# Mutating a minibinder against a legume acyl-CoA thioesterase

The target was acyl-coenzyme A thioesterase 13 from Fabaceae, and the binder was a 65-residue miniprotein.

Target sequence: MEDPSLQRVQRRITKLSDGEVEHEIEAVTAKGIRLLQARNGFLLCSYIVHDTVLDENGNWQPGAIATMIDIIGSLAVHSVTPKFNVSVDFTMSFYSTAKVQEEVEIEAKVVGQKGKLTSVIVDIRKKNNGEIIAMGKQWMSSTNVNSSRNQASKL

Starting design: MILLTIFITRDKDKNIITVRIKSFPDKKLKKKARKFIFKLVSKSYELKDDYKIEILKDGNLIIKK

Predicted structure:
Amino acid sequence: MEDPSLQRVQRRITKLSDGEVEHEIEAVTAKGIRLLQARNGFLLCSYIVHDTVLDENGNWQPGAIATMIDIIGSLAVHSVTPKFNVSVDFTMSFYSTAKVQEEVEIEAKVVGQKGKLTSVIVDIRKKNNGEIIAMGKQWMSSTNVNSSRNQASKL
Amino acid sequence: MILLTIFITRDKDKNIITVRIKSFPDKKLKKKARKFIFKLVSKSYELKDDYKIEILKDGNLIIKK
Repeated sequence: MEDPSLQRVQRRITKLSDGEVEHEIEAVTAKGIRLLQARNGFLLCSYIVHDTVLDENGNWQPGAIATMIDIIGSLAVHSVTPKFNVSVDFTMSFYSTAKVQEEVEIEAKVVGQKGKLTSVIVDIRKKNNGEIIAMGKQWMSSTNVNSSRNQASKL
Repeated sequence: MILLTIFITRDKDKNIITVRIKSFPDKKLKKKARKFIFKLVSKSYELKDDYKIEILKDGNLIIKK
């Protein structure tokens, strides 16, 4: 894989998986994430639900699911645009959850670009039976002003 | 099966982010969602330290300077 954008996405996923990122919420959320497929505008990851991200009922907590949607969706956007992007609109729906040690797939697809705007959809499903856990959709806007303070937290 | 939907919209002209949260049937999910939403929005929208949360009577949020 020789595309610089995809190489940066791969490096970022490696850091996320190892927990070596600046924001604790990202590290806790994405520790152990594995990249299965990557191409411009598309990421497929797998994740085994960790015991540190459960709610009081032993379910994968919605805050971690939401953060995963944002992390992987933003990475998919970064794979098609070299500029820094911030969210404009963000919609998320949660249909079910998963228990500790269940494996899920996180799929992010860029579905539109117009001007400075890029749209991405993220789907999360249980790997073994395809049960939908959550979906997210966001529009992100490129900016000429790079967030030099924390590029890792933005990708 | 839980149904929780979160809509986050930024009005750039007013520097206001509106968060609408719909949950069914468990209203406790709305309260739980509010706890993680500010961290998520701060990260995703790259908000600076001067933004504040206002919780509305219906449980929705406004985040603004």

The binder's first strand paired with the target's strand from V88 to F94 through backbone hydrogen bonds. Its first helix lay alongside, reaching from target E56, past the helix bearing P62, A66 and D70, to S87 and V88.

All structures were computed, and each outcome came from comparing predicted interfaces, with nothing measured. Every trial mutated the incumbent, the best design up to that point.

## Trial 1: F36K

Binder F36, on the helix, packed against target P62, G63 and A66. With lysine there, the design ranked far worse than the start. The prediction could no longer place the binder reliably, probably because a flexible, charged chain is a poor substitute for a ring on this nonpolar patch.

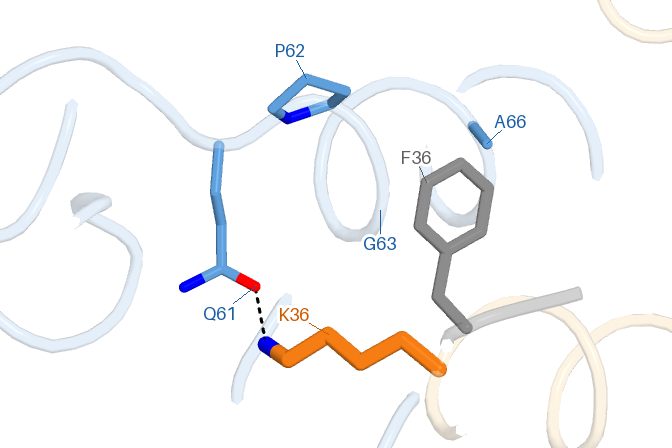
F36K near target Q61, P62, G63 and A66, with the old side chain gray, the new one orange and target residues blue. The close-ups each come from a single predicted structure, whose polar contacts are dashed; the text goes by what most predictions agree on, which may be fewer bonds.

## Trial 2: K32E

Binder K32, a turn earlier on the helix, formed a salt bridge with target E56. Reversing its charge left the ranking about the same, and the starting design stayed. E32 found no lasting partner on the target, so the salt bridge seems to have contributed little.

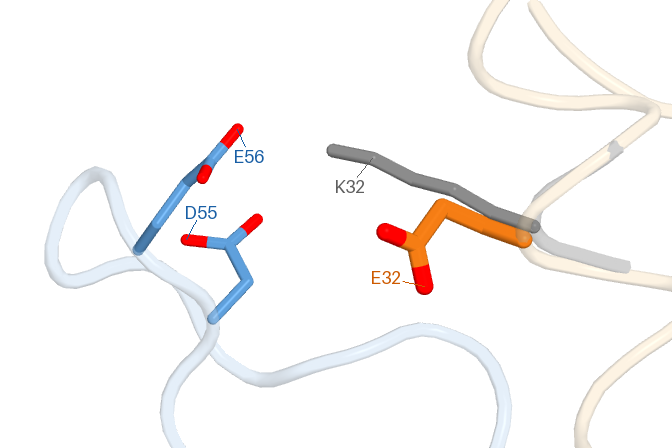
K32E beside target D55 and E56.

## Trial 3: T9K + Y45F

On the binder's strand, T9 only grazed target V88 and D89. At the helix's end, Y45 packed on target S87 and V88 and hydrogen-bonded to the V88 backbone. The pair came out ahead in the prediction and became the incumbent.

K9 remained marginal, while F45 gave up the hydrogen bond and added packing against target F90. A purely nonpolar ring may suit that spot, though this trial alone could not separate the mutations.

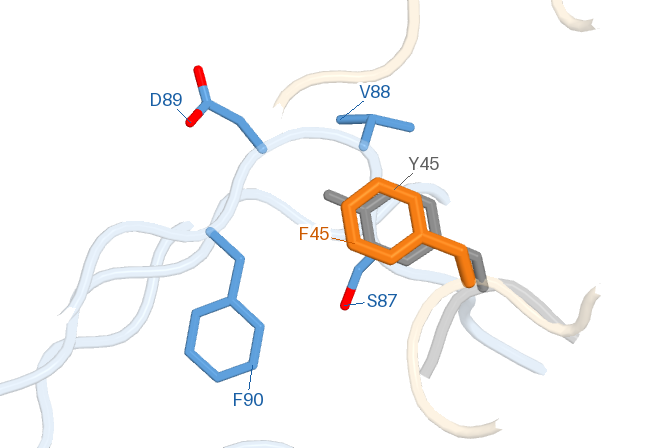
Y45F with target S87, V88, D89 and F90.

## Trial 4: S44L

Binder S44, late in the helix, hydrogen-bonded to target D70, S87 and Q138 and touched F90. The leucine variant scored below the incumbent. L44 packed on target D70, S87 and F90, but the hydrogen bonds were gone, including the backbone link to S87. Leucine probably covered polar groups without offering them a partner.

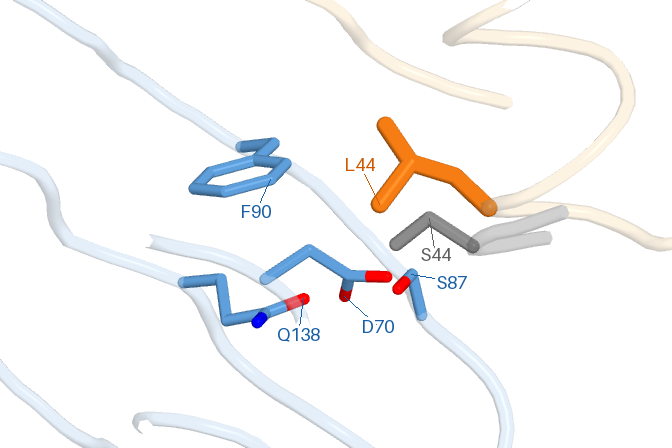
S44L among target D70, S87, F90 and Q138.

## Trial 5: A33D

Binder A33, early in the helix, had no consistent contact with the target. Aspartate was predicted to bind more tightly and was carried forward. D33 hydrogen-bonded to target Q61 and the G63 backbone, and packed on P62 and G63. Backbone NH groups at the start of a helix lack partners, so the carboxylate plausibly capped this target helix. The gain came despite losing the bridge from binder K32 to target E56.

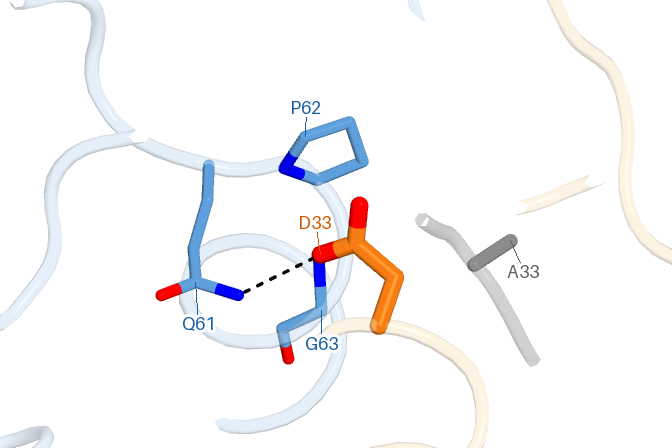
A33D with target Q61, P62 and G63, the old binder laid onto the new pose.

## Trial 6: K39S

Binder K39, midway along the helix, rested against target I25. Serine made no appreciable difference to the ranking and was not kept. S39 still touched I25, suggesting that lysine's length and charge mattered little here.

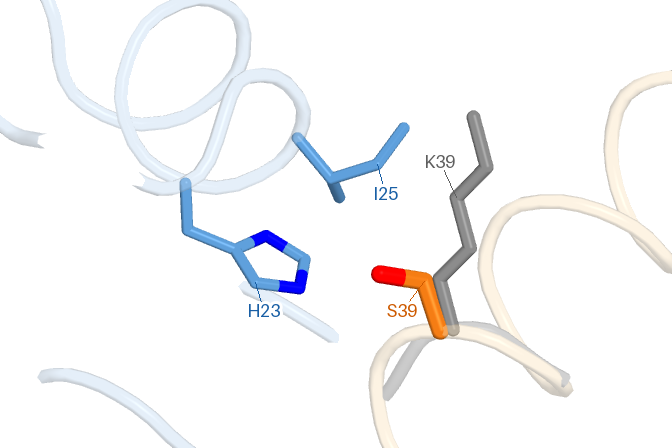
K39S next to target H23 and I25.

## Trial 7: D33E

Binder D33 lay against target P62 and G63, with hydrogen bonds to Q61 and the G63 backbone. Lengthening it by one methylene gave a design that ranked far worse. E33 lost those bonds and only brushed P62. Since the charge was unchanged, the site apparently depended on exactly where the carboxylate sat.

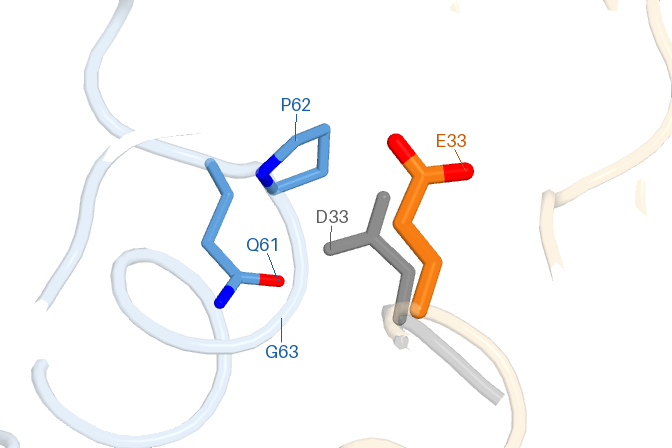
D33E beside target Q61, P62 and G63.

## Trial 8: I6Y

Binder I6, in the paired strand, made backbone hydrogen bonds with target M92 and packed on M92 and F94. Tyrosine came out far behind in the prediction. Y6 kept the pairing and the F94 contact but no longer packed on M92, and binder D33 lost its hold on target P62 and the G63 backbone. The large ring may have crowded the interface and displaced the helix.

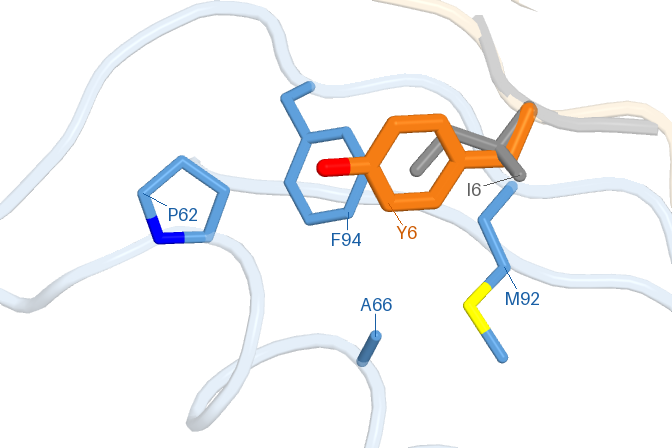
I6Y among target P62, A66, M92 and F94.

## Trial 9: K9T

Binder K9 had by now settled against target D89. Restoring the original threonine left the design roughly level with the incumbent, so K9 stayed. T9 made only glancing contact with D89. This indifference suggests that Y45F supplied most of the gain in trial 3.

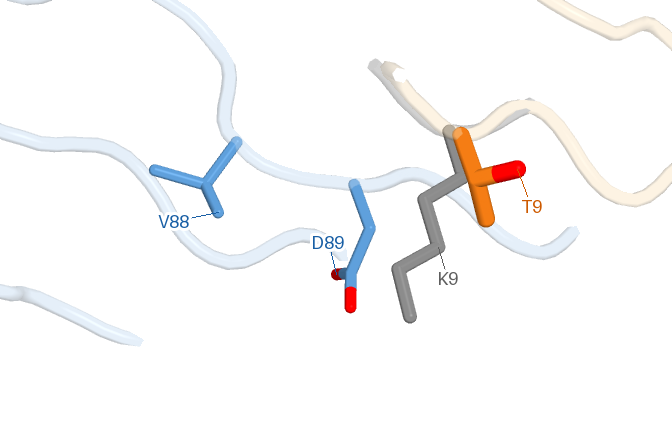
K9T near target V88 and D89.

## Trial 10: S44R

Binder S44 still hydrogen-bonded to target D70, S87 and Q138. With arginine the design was predicted to bind better, and it took over as the incumbent. R44 kept the backbone link to target S87, formed a salt bridge with D70, and hydrogen-bonded to S74 and the K154 backbone. Unlike leucine, it could fill space while satisfying polar groups, and its charge probably helped by complementing D70.

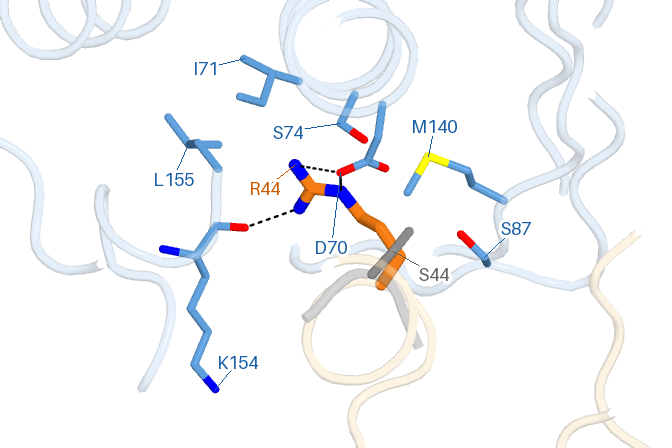
S44R with target D70, I71, S74, S87, M140, K154 and L155.

## Trial 11: L40V + F45V

In the binder's helix, L40 packed on target A66, D70 and F90, and F45 on S87 and V88. The double mutant scored far below the incumbent, and no dependable bound arrangement emerged. Valine is smaller than either residue and less comfortable in a helix, so both packing and helix shape may have suffered. Neither mutation could be blamed individually.

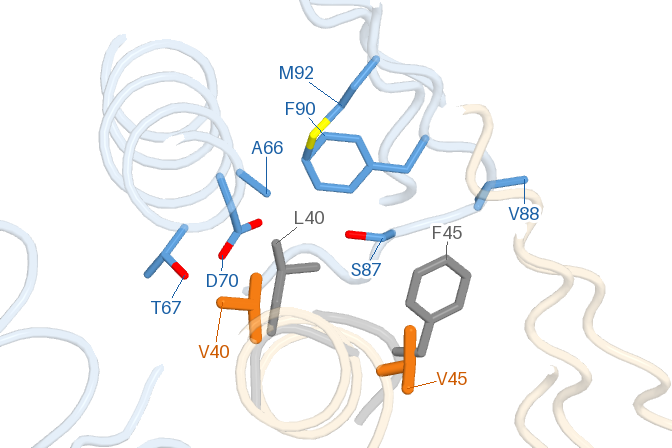
L40V + F45V with target A66, T67, D70, S87, V88, F90 and M92.

## Trial 12: I2V

Binder I2, in the loop before the strand, lay at the fringe of target F94 and Y95. The ranking hardly moved with valine, and I2 was retained. V2 only skimmed F94, so there was presumably little packing to lose.

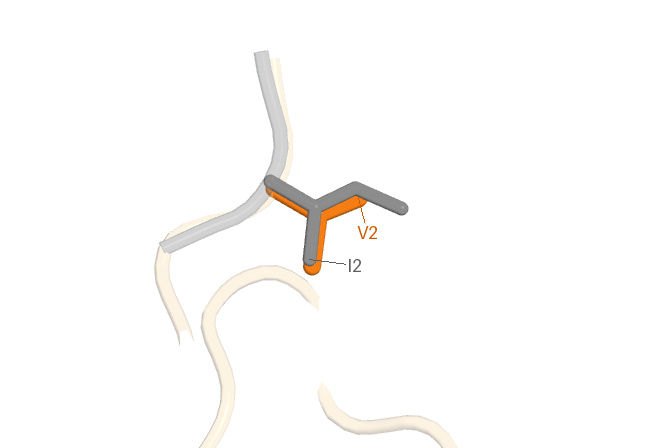
I2V, with no target residue close enough to be drawn.

## Trial 13: F36K

In this incumbent, binder F36 sat among target I25, V28, Q61, G63 and A64. Lysine was predicted to bind far more weakly, as in trial 1. This time the binder stayed docked, and K36 touched the same residues except V28. Similar neighbours did not mean similar quality: lysine likely brought an unpaired charge into a largely nonpolar site.

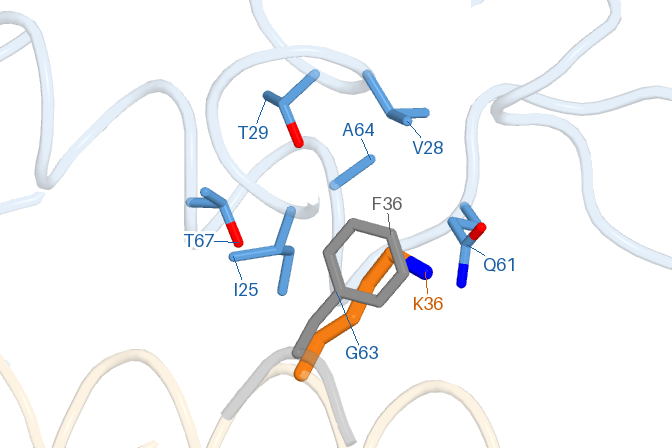
F36K among target I25, V28, T29, Q61, G63, A64 and T67.

## Trial 14: I6T

Binder I6 remained paired with target M92 and packed against M92 and F94. The threonine design ranked far worse, and its position on the target became uncertain. Threonine suits strands, so its smaller size and polar hydroxyl were the likelier problems. Together with I6Y, this pointed to a need for a medium-sized nonpolar side chain.

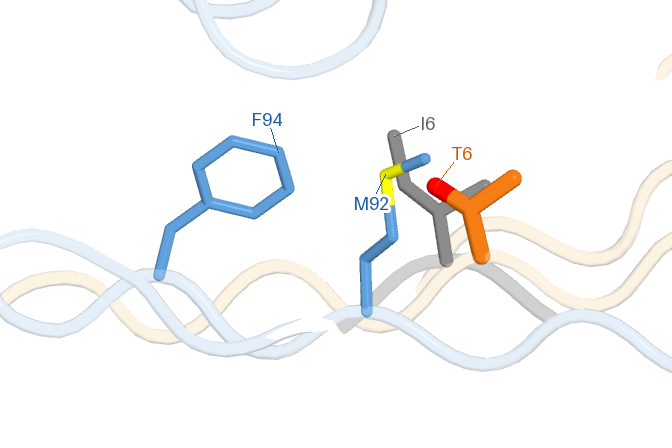
I6T against target M92 and F94.

## Trial 15: D33L

Binder D33 still engaged target Q61, P62 and G63. Leucine, similar in shape but nonpolar, came out behind in the prediction. L33 packed on P62 and made none of aspartate's hydrogen bonds. Alanine, glutamate and leucine had all missed those bonds, supporting the idea that a short, well-placed acceptor mattered.

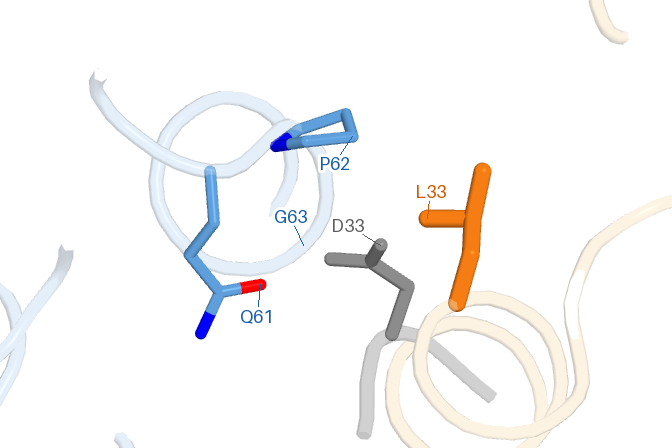
D33L beside target Q61, P62 and G63.

## Trial 16: F7T + K39S

On the binder's strand, F7 packed on target D89 and T91; on its helix, K39 touched target H23 and I25. The pair scored about even with the incumbent and was not adopted. T7 made only faint contact with target F90 and T91, while S39 hydrogen-bonded to H23 and stayed against I25. Since K39S alone had been neutral earlier, the F7 ring was probably dispensable too.

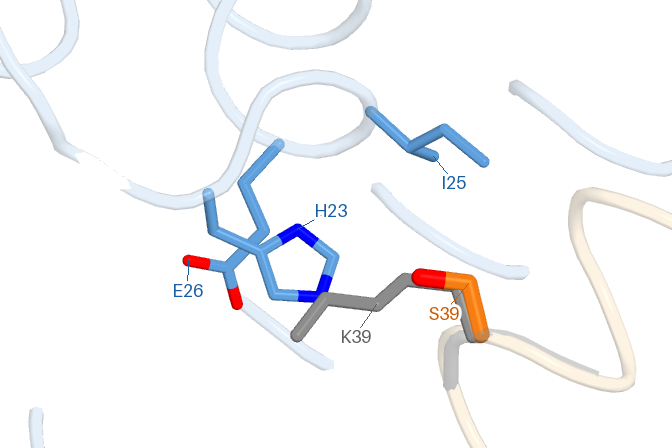
K39S with target H23, I25 and E26.

## Trial 17: T5F

Binder T5, in the strand, lightly touched target T91, M92 and S93. Phenylalanine was predicted to bind far worse. F5 packed on target S93, while distant contacts shifted: binder K32, K39 and E46 lost packing on target Q61, H23 and V86, respectively. These changes do not clearly explain so large a drop.

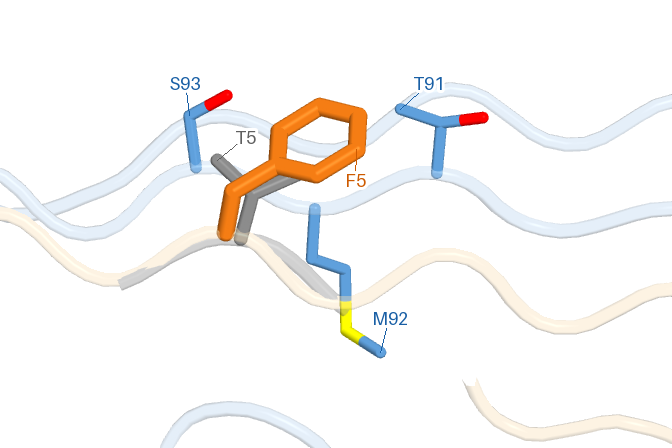
T5F over target T91, M92 and S93.

## Trial 18: R44Q

Binder R44 formed a salt bridge with target D70 and hydrogen-bonded to S74 and the backbones of S87 and K154. Glutamine ranked worse. Q44 hydrogen-bonded to target D70, S74, S87 and Q138, and binder K43 took up a salt bridge with D70, but the K154 link was lost. Neutral hydrogen bonds apparently could not replace arginine's charge and reach.

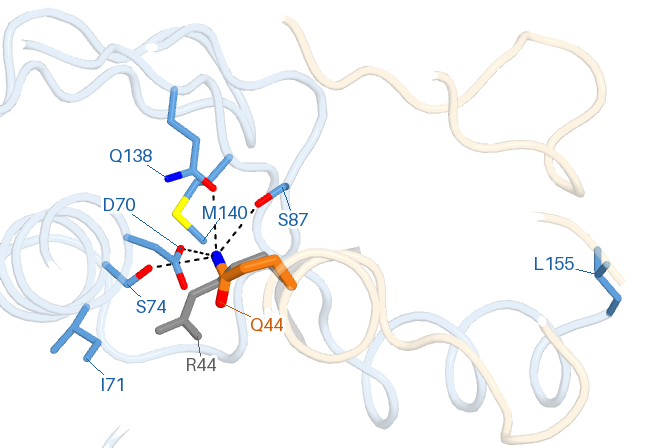
R44Q among target D70, I71, S74, S87, Q138, M140 and L155.

## The final design and what the target wants

The best design was the incumbent from trial 10, carrying T9K + A33D + S44R + Y45F. It ranked far better than the start, with a confidently predicted interface.

Final design: MILLTIFIKRDKDKNIITVRIKSFPDKKLKKKDRKFIFKLVSKRFELKDDYKIEILKDGNLIIKK

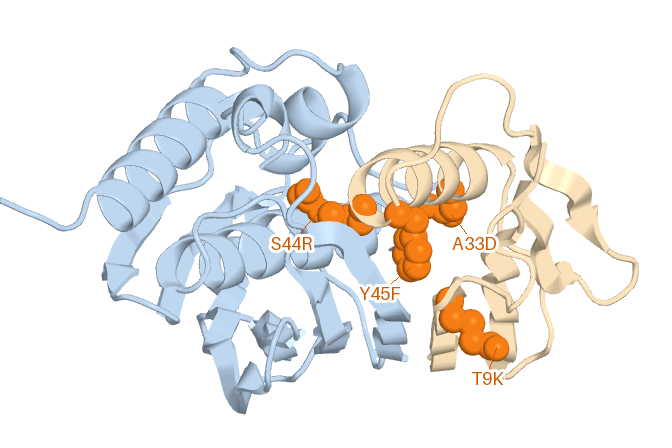
The final complex, with the target pale blue, the binder pale orange and side chains that differ from the start as orange spheres.

The predictions favored a binder strand paired with target F90, M92 and F94, beside a helix with a nonpolar contact face. Binder position 6 did best with isoleucine against target M92 and F94, and position 36 with phenylalanine near target I25, V28 and G63. Large nonpolar residues also seemed to suit binder positions 40 and 45, although L40 was only tested together with F45.

Polar anchors flanked this packing. The predictions favored a short aspartate at binder position 33, against target Q61 and G63, and a long, positive arginine at position 44, against target D70 and S74.

Binder positions 2, 7, 9 and 39 tolerated the substitutions tried, as did 32 in the starting design. The predictions argued against lysine at 36, tyrosine or threonine at 6, glutamate or leucine at 33, leucine or glutamine at 44, valines at both 40 and 45, and phenylalanine at 5.